User: I have a nanobody designed against a plasmid stabilization protein from the Patescibacteria group, possibly just one domain of it.

Target: MYRPTYTRRFEKEIKKFPKKEQVGILEKIESILENPRKFSIKLETTQPTVYRLRAGEYRIFFGLDDREKIMKIAKVERRTTQTYR

Starting nanobody: QVQLQESGGGLVQPGGSLRLSCAASGLTSSNGSMSWYRQAPGKERELVATTVSIGNYVQYADSVKGRFTISRDNAKNTVSLQMNSLKPEDTAVYYCNLVRHVGDVYRNYWGQGTQVTVSS

Predicted complex (target, then binder):
């Protein structure tokens, strides 16, 4: 099981959202700690490898340290429907 | 300069209780994950319990669930471990751990450890 850790960037970004949505984002992250890769999309072009997790209208970007078993939560952003077009 | 100081270890009989405490000093902010690890002689260090700086997440090793309780005071950068119903197999050196980000840099800090001995 991975331990989550949060960057300063993530901590600042999440506070901009309504509290109910902050809780939802954190609960989603916590729900996948046993197998973060299973529930996330690997971004093909990144070094080090970055994964993306969807939580409702939000996208969460993270890395993994498999040796230390740490899920490093780097940032969160709100999806917009316009990015599909 | 970040320093972690454990306290509260000692000798206790089986079934007894101890409360460990860890104070982090030299921090300019309170972010990061704080954890307790333990290492018994001849064994690998293992995670006992962990907390996070935001949200309510706690994690326990299966061997201590229902007996140990981790708590954190973010304002004081202090983490505690209440250990109840202690067993001889809980005998180990207990280490405080802090993992945090300083800008883009990932930092991992360890205390010196406190001995817990559960014996008749």
């Amino acid at each position: 099981m991975y331990r989550p850790t949060y960057t300063r960037r993530f901590e600042k970004e999440i506070k901009k959202f309504p509290k109910k949505e902050q809780v939802g984002i954190l609960e989603k992250i916590e729900s996948i700690l046993e197998n973060p890769r299973k529930f996330s999309i690997k971004l093909e072009t990144t070094q080090p490898t970055v994964y993306r997790l969807r939580a409702g209208e939000y996208r969460i970007f993270f890395g993994l340290d498999d040796r230390e078993k740490i899920m490093k939560i780097a940032k969160v952003e709100r999806r917009t429907t316009q990015t599909y077009r | 300069q970040v320093q972690l100081q454990e306290s509260g270890g000692g000798l206790v009989q089986p079934g007894g209780s101890l409360r460990l405490s860890c104070a982090a000093s030299g921090l300019t902010s309170s972010n990061g994950s704080m954890s307790w690890y333990r290492q018994a002689p001849g064994k690998e260090r293992e995670l006992v319990a962990t907390t996070v700086s935001i949200g309510n997440y706690v994690q326990y090793a299966d061997s201590v669930k229902g007996r140990f309780t981790i708590s954190r005071d973010n304002a004081k950068n202090t983490v505690s471990l209440q250990m109840n119903s202690l067993k001889p197999e809980d005998t180990a050196v207990y280490y405080c751990n802090l993992v945090r980000h300083v800008g883009d840099v990932y930092r991992n800090y360890w205390g010196q450890g406190t001995q817990v001995t559960v014996s008749s």

How does it sit on the target?

Advisor: The structures and binding outcomes described here all come from computation, and none is a measurement. Residues are numbered sequentially along each chain, without an antibody numbering scheme.

The nanobody lies along the target's first strand. Its S35, Y37 and N97 hydrogen-bond to target R3, with T50 packed alongside. In CDR2, V52, I54 and Y57 cover a mostly nonpolar surface formed by target P4, Y6, F10, L26 and L33, while S53 hydrogen-bonds to target E11. In CDR3, V99 and Y106 rest against target I70.

User: What does T50R do in CDR2?

Advisor: It is predicted to destabilize the complex severely. Binder T50 packs against target R3, whereas the arginine mutant has no reliable pose. A long, positive side chain probably both crowds and repels R3. The starting design remains the baseline for comparison.

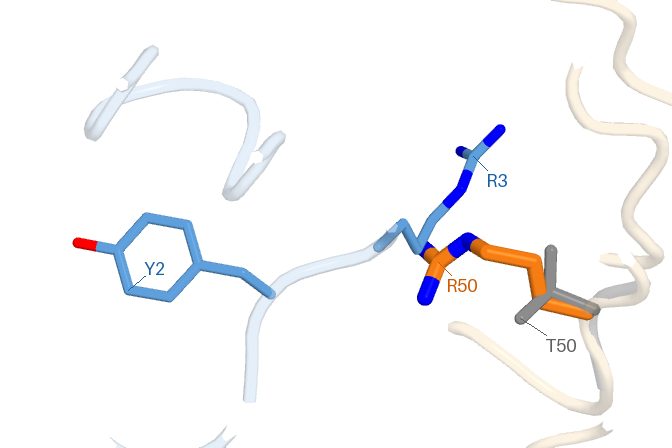
T50R overlaid on the earlier pose near target Y2 and R3, with the old side chain gray, the new one orange and target residues blue. Here and below, any dashes link polar atoms that lie close in one sampled model; the text counts only contacts that most of the models share.

User: And Y57S, also in CDR2?

Advisor: The prediction is a far less stable complex. The tyrosine lies across target P4, E30 and L33, and with serine no dependable binding mode emerges. Serine is likely too small to replace the ring's broad contact.

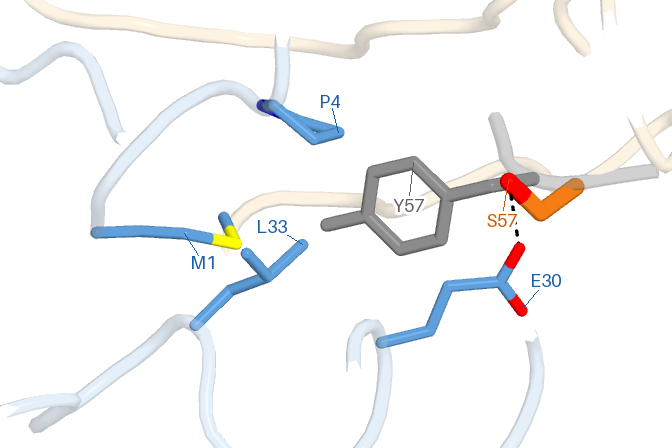
Y57S with target M1, P4, E30 and L33.

User: What about Y106R in CDR3?

Advisor: This mutation is also predicted to be strongly destabilizing. Binder Y106 packs on target I70, but the mutant's placement is uncertain. A charged group may be a poor neighbor for that isoleucine, even with acidic target residues in the area.

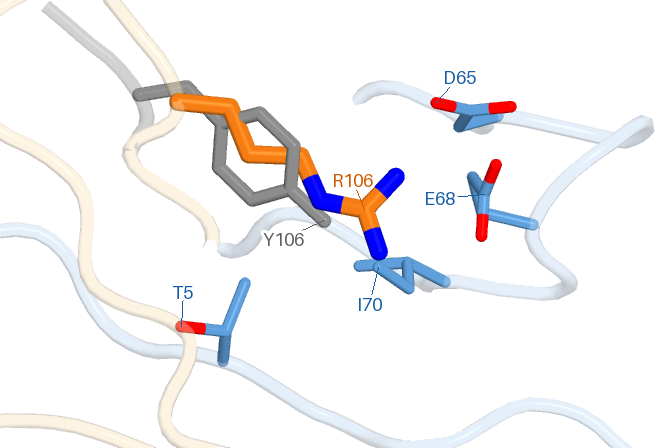
Y106R overlaid on the earlier pose, with target T5, D65, E68 and I70.

User: How does Y106M compare?

Advisor: Methionine is predicted to stabilize the complex, so this mutant becomes the baseline. It still touches target I70. Elsewhere, binder H101 gains a hydrogen bond to target T5 and the backbone of binder D104 gains one to target K72, while binder S33 loses its bond to the target P4 backbone. A flexible, uncharged side chain may let CDR3 settle more comfortably.

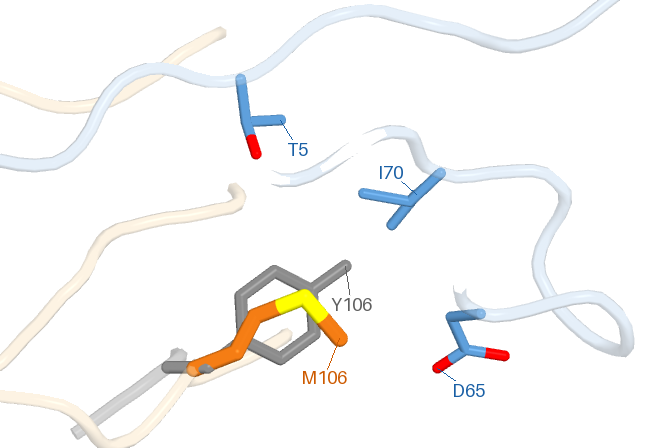
Y106M with target T5, D65 and I70.

User: What happens with I54Y in CDR2?

Advisor: A large destabilization is predicted. In the baseline, I54 nestles against target Y6, F10 and E11, where strand meets helix. The tyrosine mutant cannot be placed with confidence, suggesting that the site has too little room for a rigid ring.

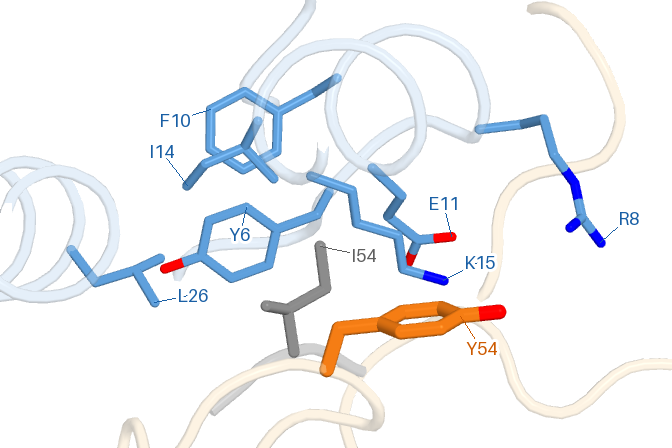
I54Y with target Y6, R8, F10, E11, I14, K15 and L26.

User: And S53H, next door?

Advisor: It is predicted to destabilize the complex. The serine hydrogen-bonds to target E11, while histidine only grazes it, and binder I54 loses its own contact with E11. The small hydroxyl seems to reach the glutamate at a distance that also suits its neighbor.

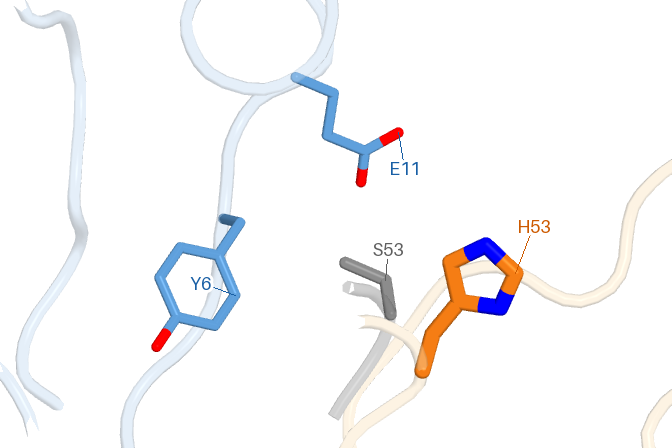
S53H with target Y6 and E11.

User: What does I54L give?

Advisor: A less stable complex is predicted. Leucine keeps isoleucine's contacts with target Y6, F10 and E11 and even adds L26, so the contacts alone don't explain the result. Taken with the tyrosine mutant, it suggests that isoleucine's particular shape matters.

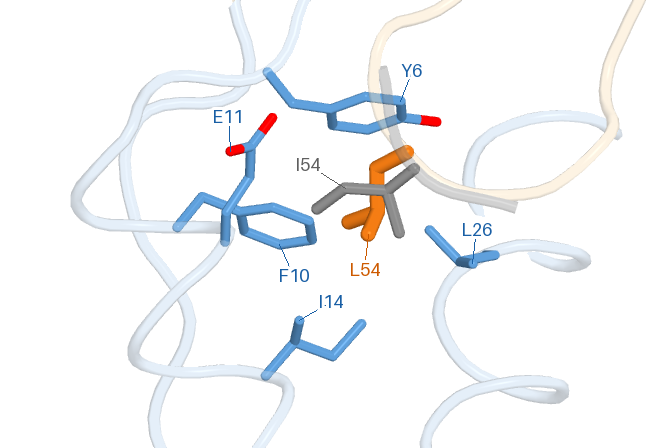
I54L with target Y6, F10, E11, I14 and L26.

User: How does V99N fare in CDR3?

Advisor: Predicted stability drops sharply. The baseline valine packs against target R3 and T5, and asparagine leaves no trustworthy pose. A polar amide pays a price for being shielded from water, and it may find no hydrogen-bond partners here to compensate.

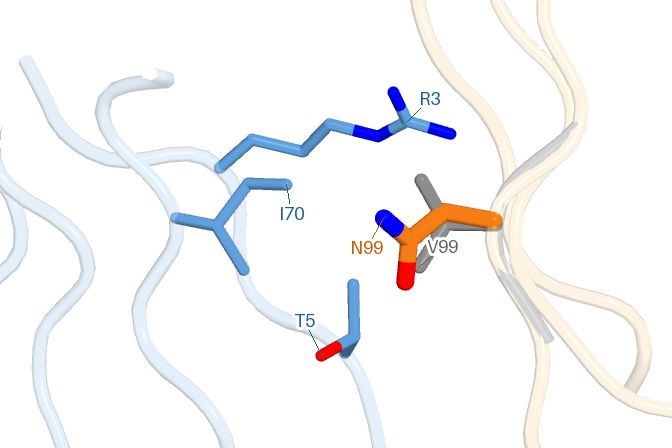
V99N overlaid on the earlier pose, with target R3, T5 and I70.

User: What about G55L in CDR2?

Advisor: That is predicted to destabilize the complex greatly. The glycine only brushes target L26, and the leucine mutant has no well-defined pose. There may be no space for a side chain, or the loop may need a backbone shape that glycine adopts most easily.

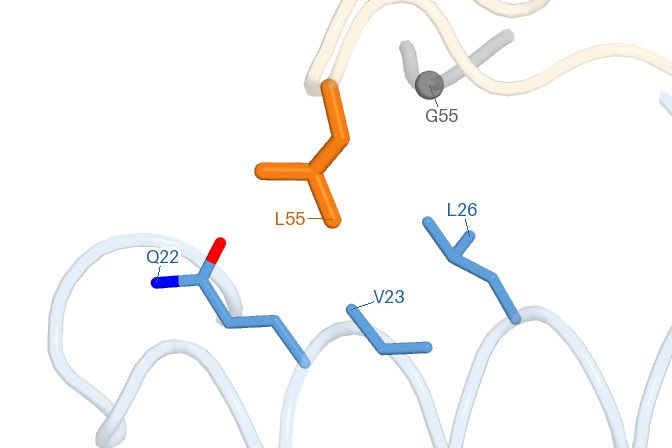
G55L with target Q22, V23 and L26.

User: And S35T in CDR1?

Advisor: The complex is predicted to lose stability. Threonine keeps serine's hydrogen bond to target R3 and adds packing against it, but binder S29 loses its bond to target R8. The extra methyl group might nudge CDR1 out of place, though that link is indirect.

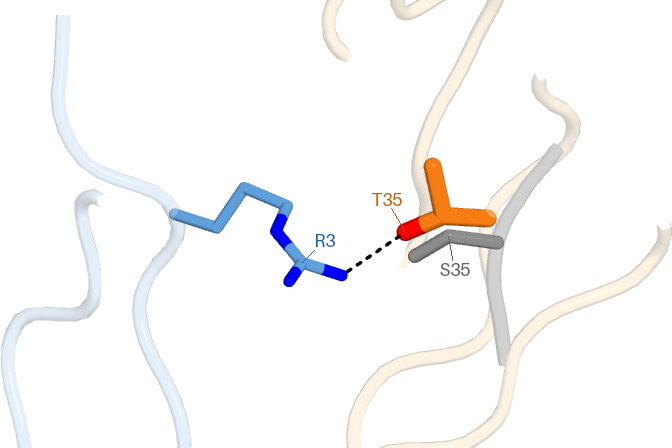
S35T with target R3.

User: What is the effect of Q59S in CDR2?

Advisor: It comes out as destabilizing in the prediction. The glutamine packs on target M1 and hydrogen-bonds to the backbone of target Y2. Serine loses that bond and hardly reaches M1, and the bond from binder S29 to target R8 disappears too. Holding the start of the target chain apparently takes a longer side chain.

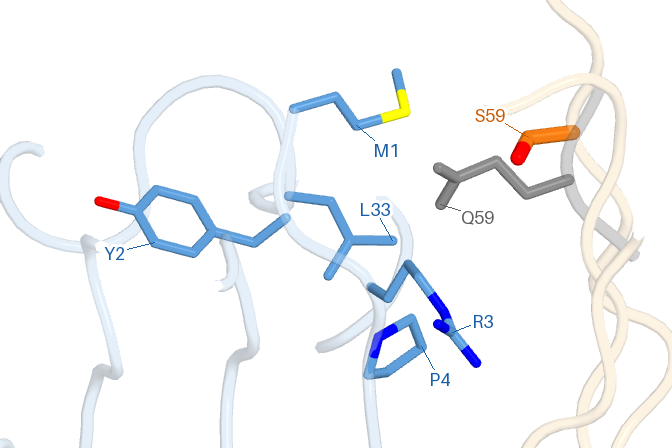
Q59S with target M1, Y2, R3, P4 and L33.

User: How about H101W in CDR3?

Advisor: Tryptophan is predicted to stabilize the complex, and it joins Y106M in the baseline. Like histidine, it hydrogen-bonds to target T5 and packs on T7 and K72. Its larger ring may cover that surface better while still offering an NH donor. The gain comes even though binder M106 leaves target I70 and binder R100 moves close to the like-charged target R8.

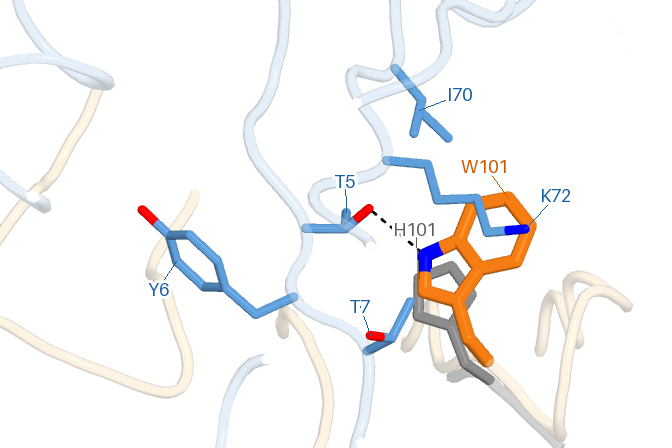
H101W with target T5, Y6, T7, I70 and K72.

User: What does S33T do in CDR1?

Advisor: The complex is predicted to become more stable, and this mutation is carried forward too. In the baseline, S33 hydrogen-bonds to target R3. Threonine instead bonds to the backbone of target P4 and packs on T5, plausibly because it pairs a hydroxyl with a methyl group.

The surroundings shift as well. Binder Y37 and L47 gain packing on target R3, and binder V52 on target P4, while binder T50 loses a hydrogen bond to R3 and V99 stops touching it.

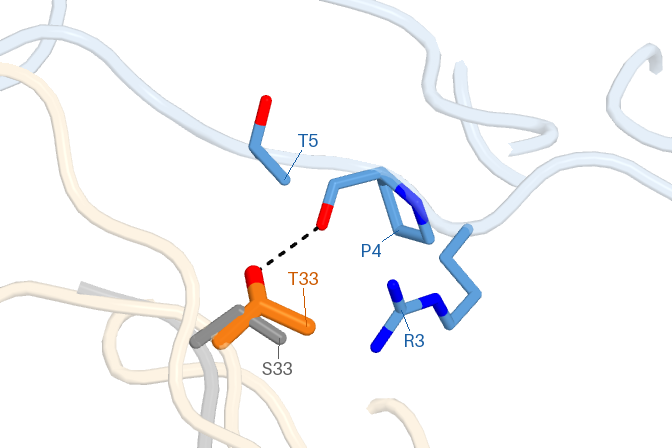
S33T with target R3, P4 and T5.

User: And T50V in CDR2?

Advisor: Predicted stability is essentially unchanged, so the baseline keeps threonine. Both side chains pack against target R3 and are similar in shape. The hydroxyl looks dispensable at this point, and the contrast with arginine suggests that being compact and uncharged matters more.

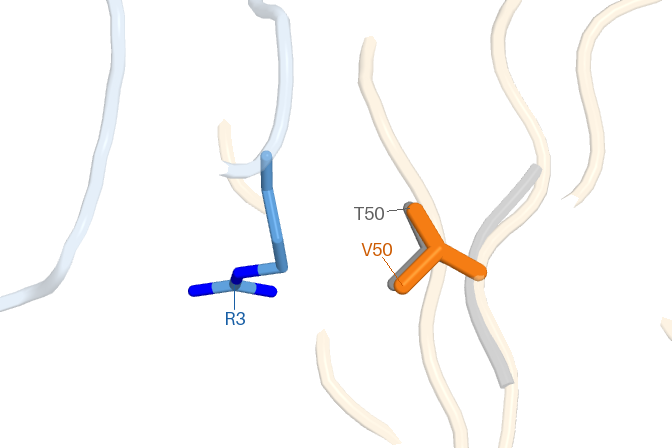
T50V with target R3.

User: What about N31G in CDR1?

Advisor: It is predicted to be about neutral and is not adopted. The asparagine only skims target Y6, R8 and E11, and glycine makes no consistent contact. Such a glancing side chain probably contributes little.

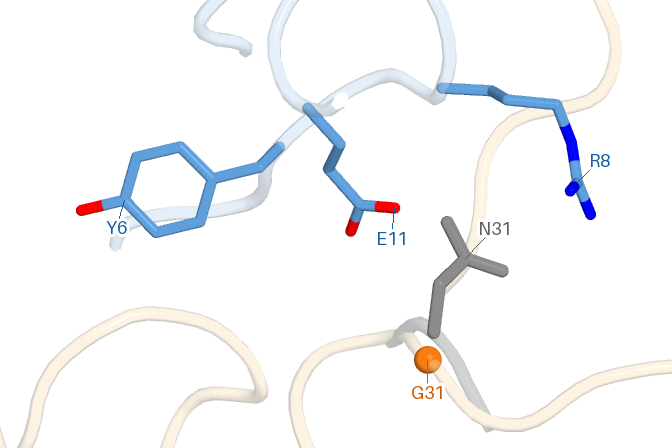
N31G with target Y6, R8 and E11.

User: How does N108A fare in CDR3?

Advisor: Alanine is predicted to destabilize the complex. In the baseline, N108 hydrogen-bonds to target E68. Alanine cannot donate that bond and has no lasting contact with the target, and binder T33 also loses its packing on target T5. The amide may help anchor this end of CDR3.

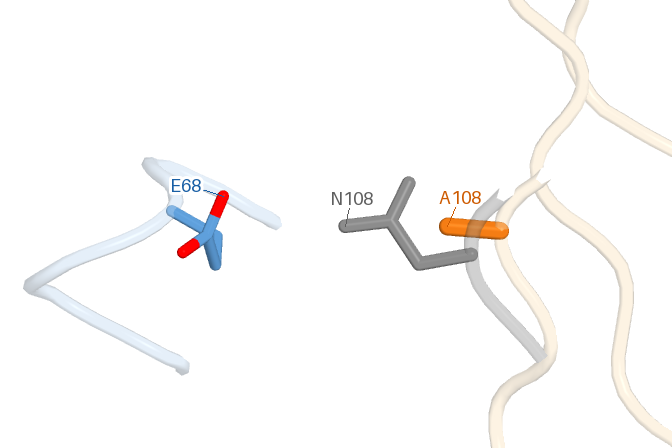
N108A with target E68.

User: And T33I in CDR1?

Advisor: The predicted destabilization is large. Isoleucine packs against target R3, P4 and T5 but lacks threonine's hydrogen bond to the P4 backbone. Other interactions go too: binder Q59's bond to the target Y2 backbone, binder V99's packing on target T5, and binder D104's salt bridge with target K72. The position seems to accept threonine's methyl, but not further bulk in place of the hydroxyl.

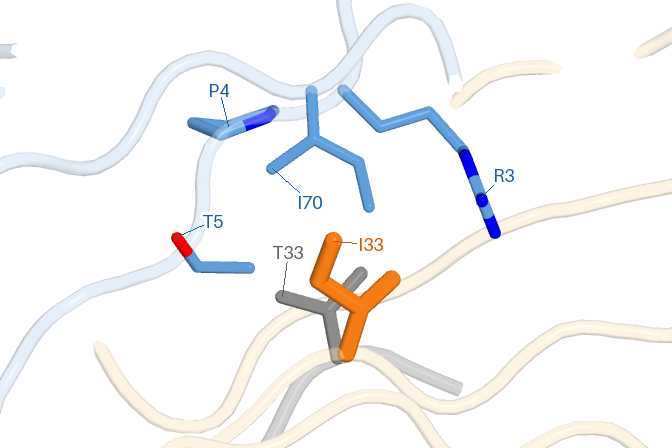
T33I with target R3, P4, T5 and I70.

User: Which design is best overall?

Advisor: The one combining Y106M, H101W and S33T. It is predicted to form a much more stable complex than the starting design, with a confidently modelled interface.

Final nanobody: QVQLQESGGGLVQPGGSLRLSCAASGLTSSNGTMSWYRQAPGKERELVATTVSIGNYVQYADSVKGRFTISRDNAKNTVSLQMNSLKPEDTAVYYCNLVRWVGDVMRNYWGQGTQVTVSS

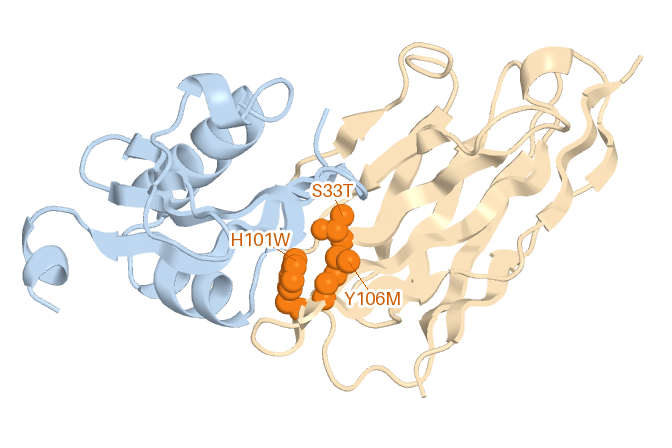
The whole final complex, with the target pale blue, the binder pale orange and side chains that differ from the start as orange spheres.

User: So what does this target want from a binder?

Advisor: The predictions favor a close fit along its first strand. Target R3 is held by hydrogen bonds from binder S35, Y37 and N97, with a compact threonine or valine at binder position 50. Along the same stretch, the binder does best with threonine at 33 and glutamine at 59 to bond to the target backbone, nonpolar valine at 99, and tryptophan at 101 against target T5, T7 and K72.

On the helical side, the favored CDR2 has a small hydroxyl at 53 for target E11, isoleucine at 54 against target Y6, F10 and L26, glycine at 55, and tyrosine at 57 over target P4 and L33. In CDR3, N108 pairs with target E68 and D104 with target K72. Methionine is preferred at binder position 106, although it makes no direct contact in the final model.

The predictions argue against arginine at binder positions 50 and 106, extra bulk at 35 and 53 to 55, isoleucine at 33, asparagine at 99, and trimming the side chains at 57, 59 or 108. As I54L and T33I show, touching more target residues does not by itself improve predicted binding.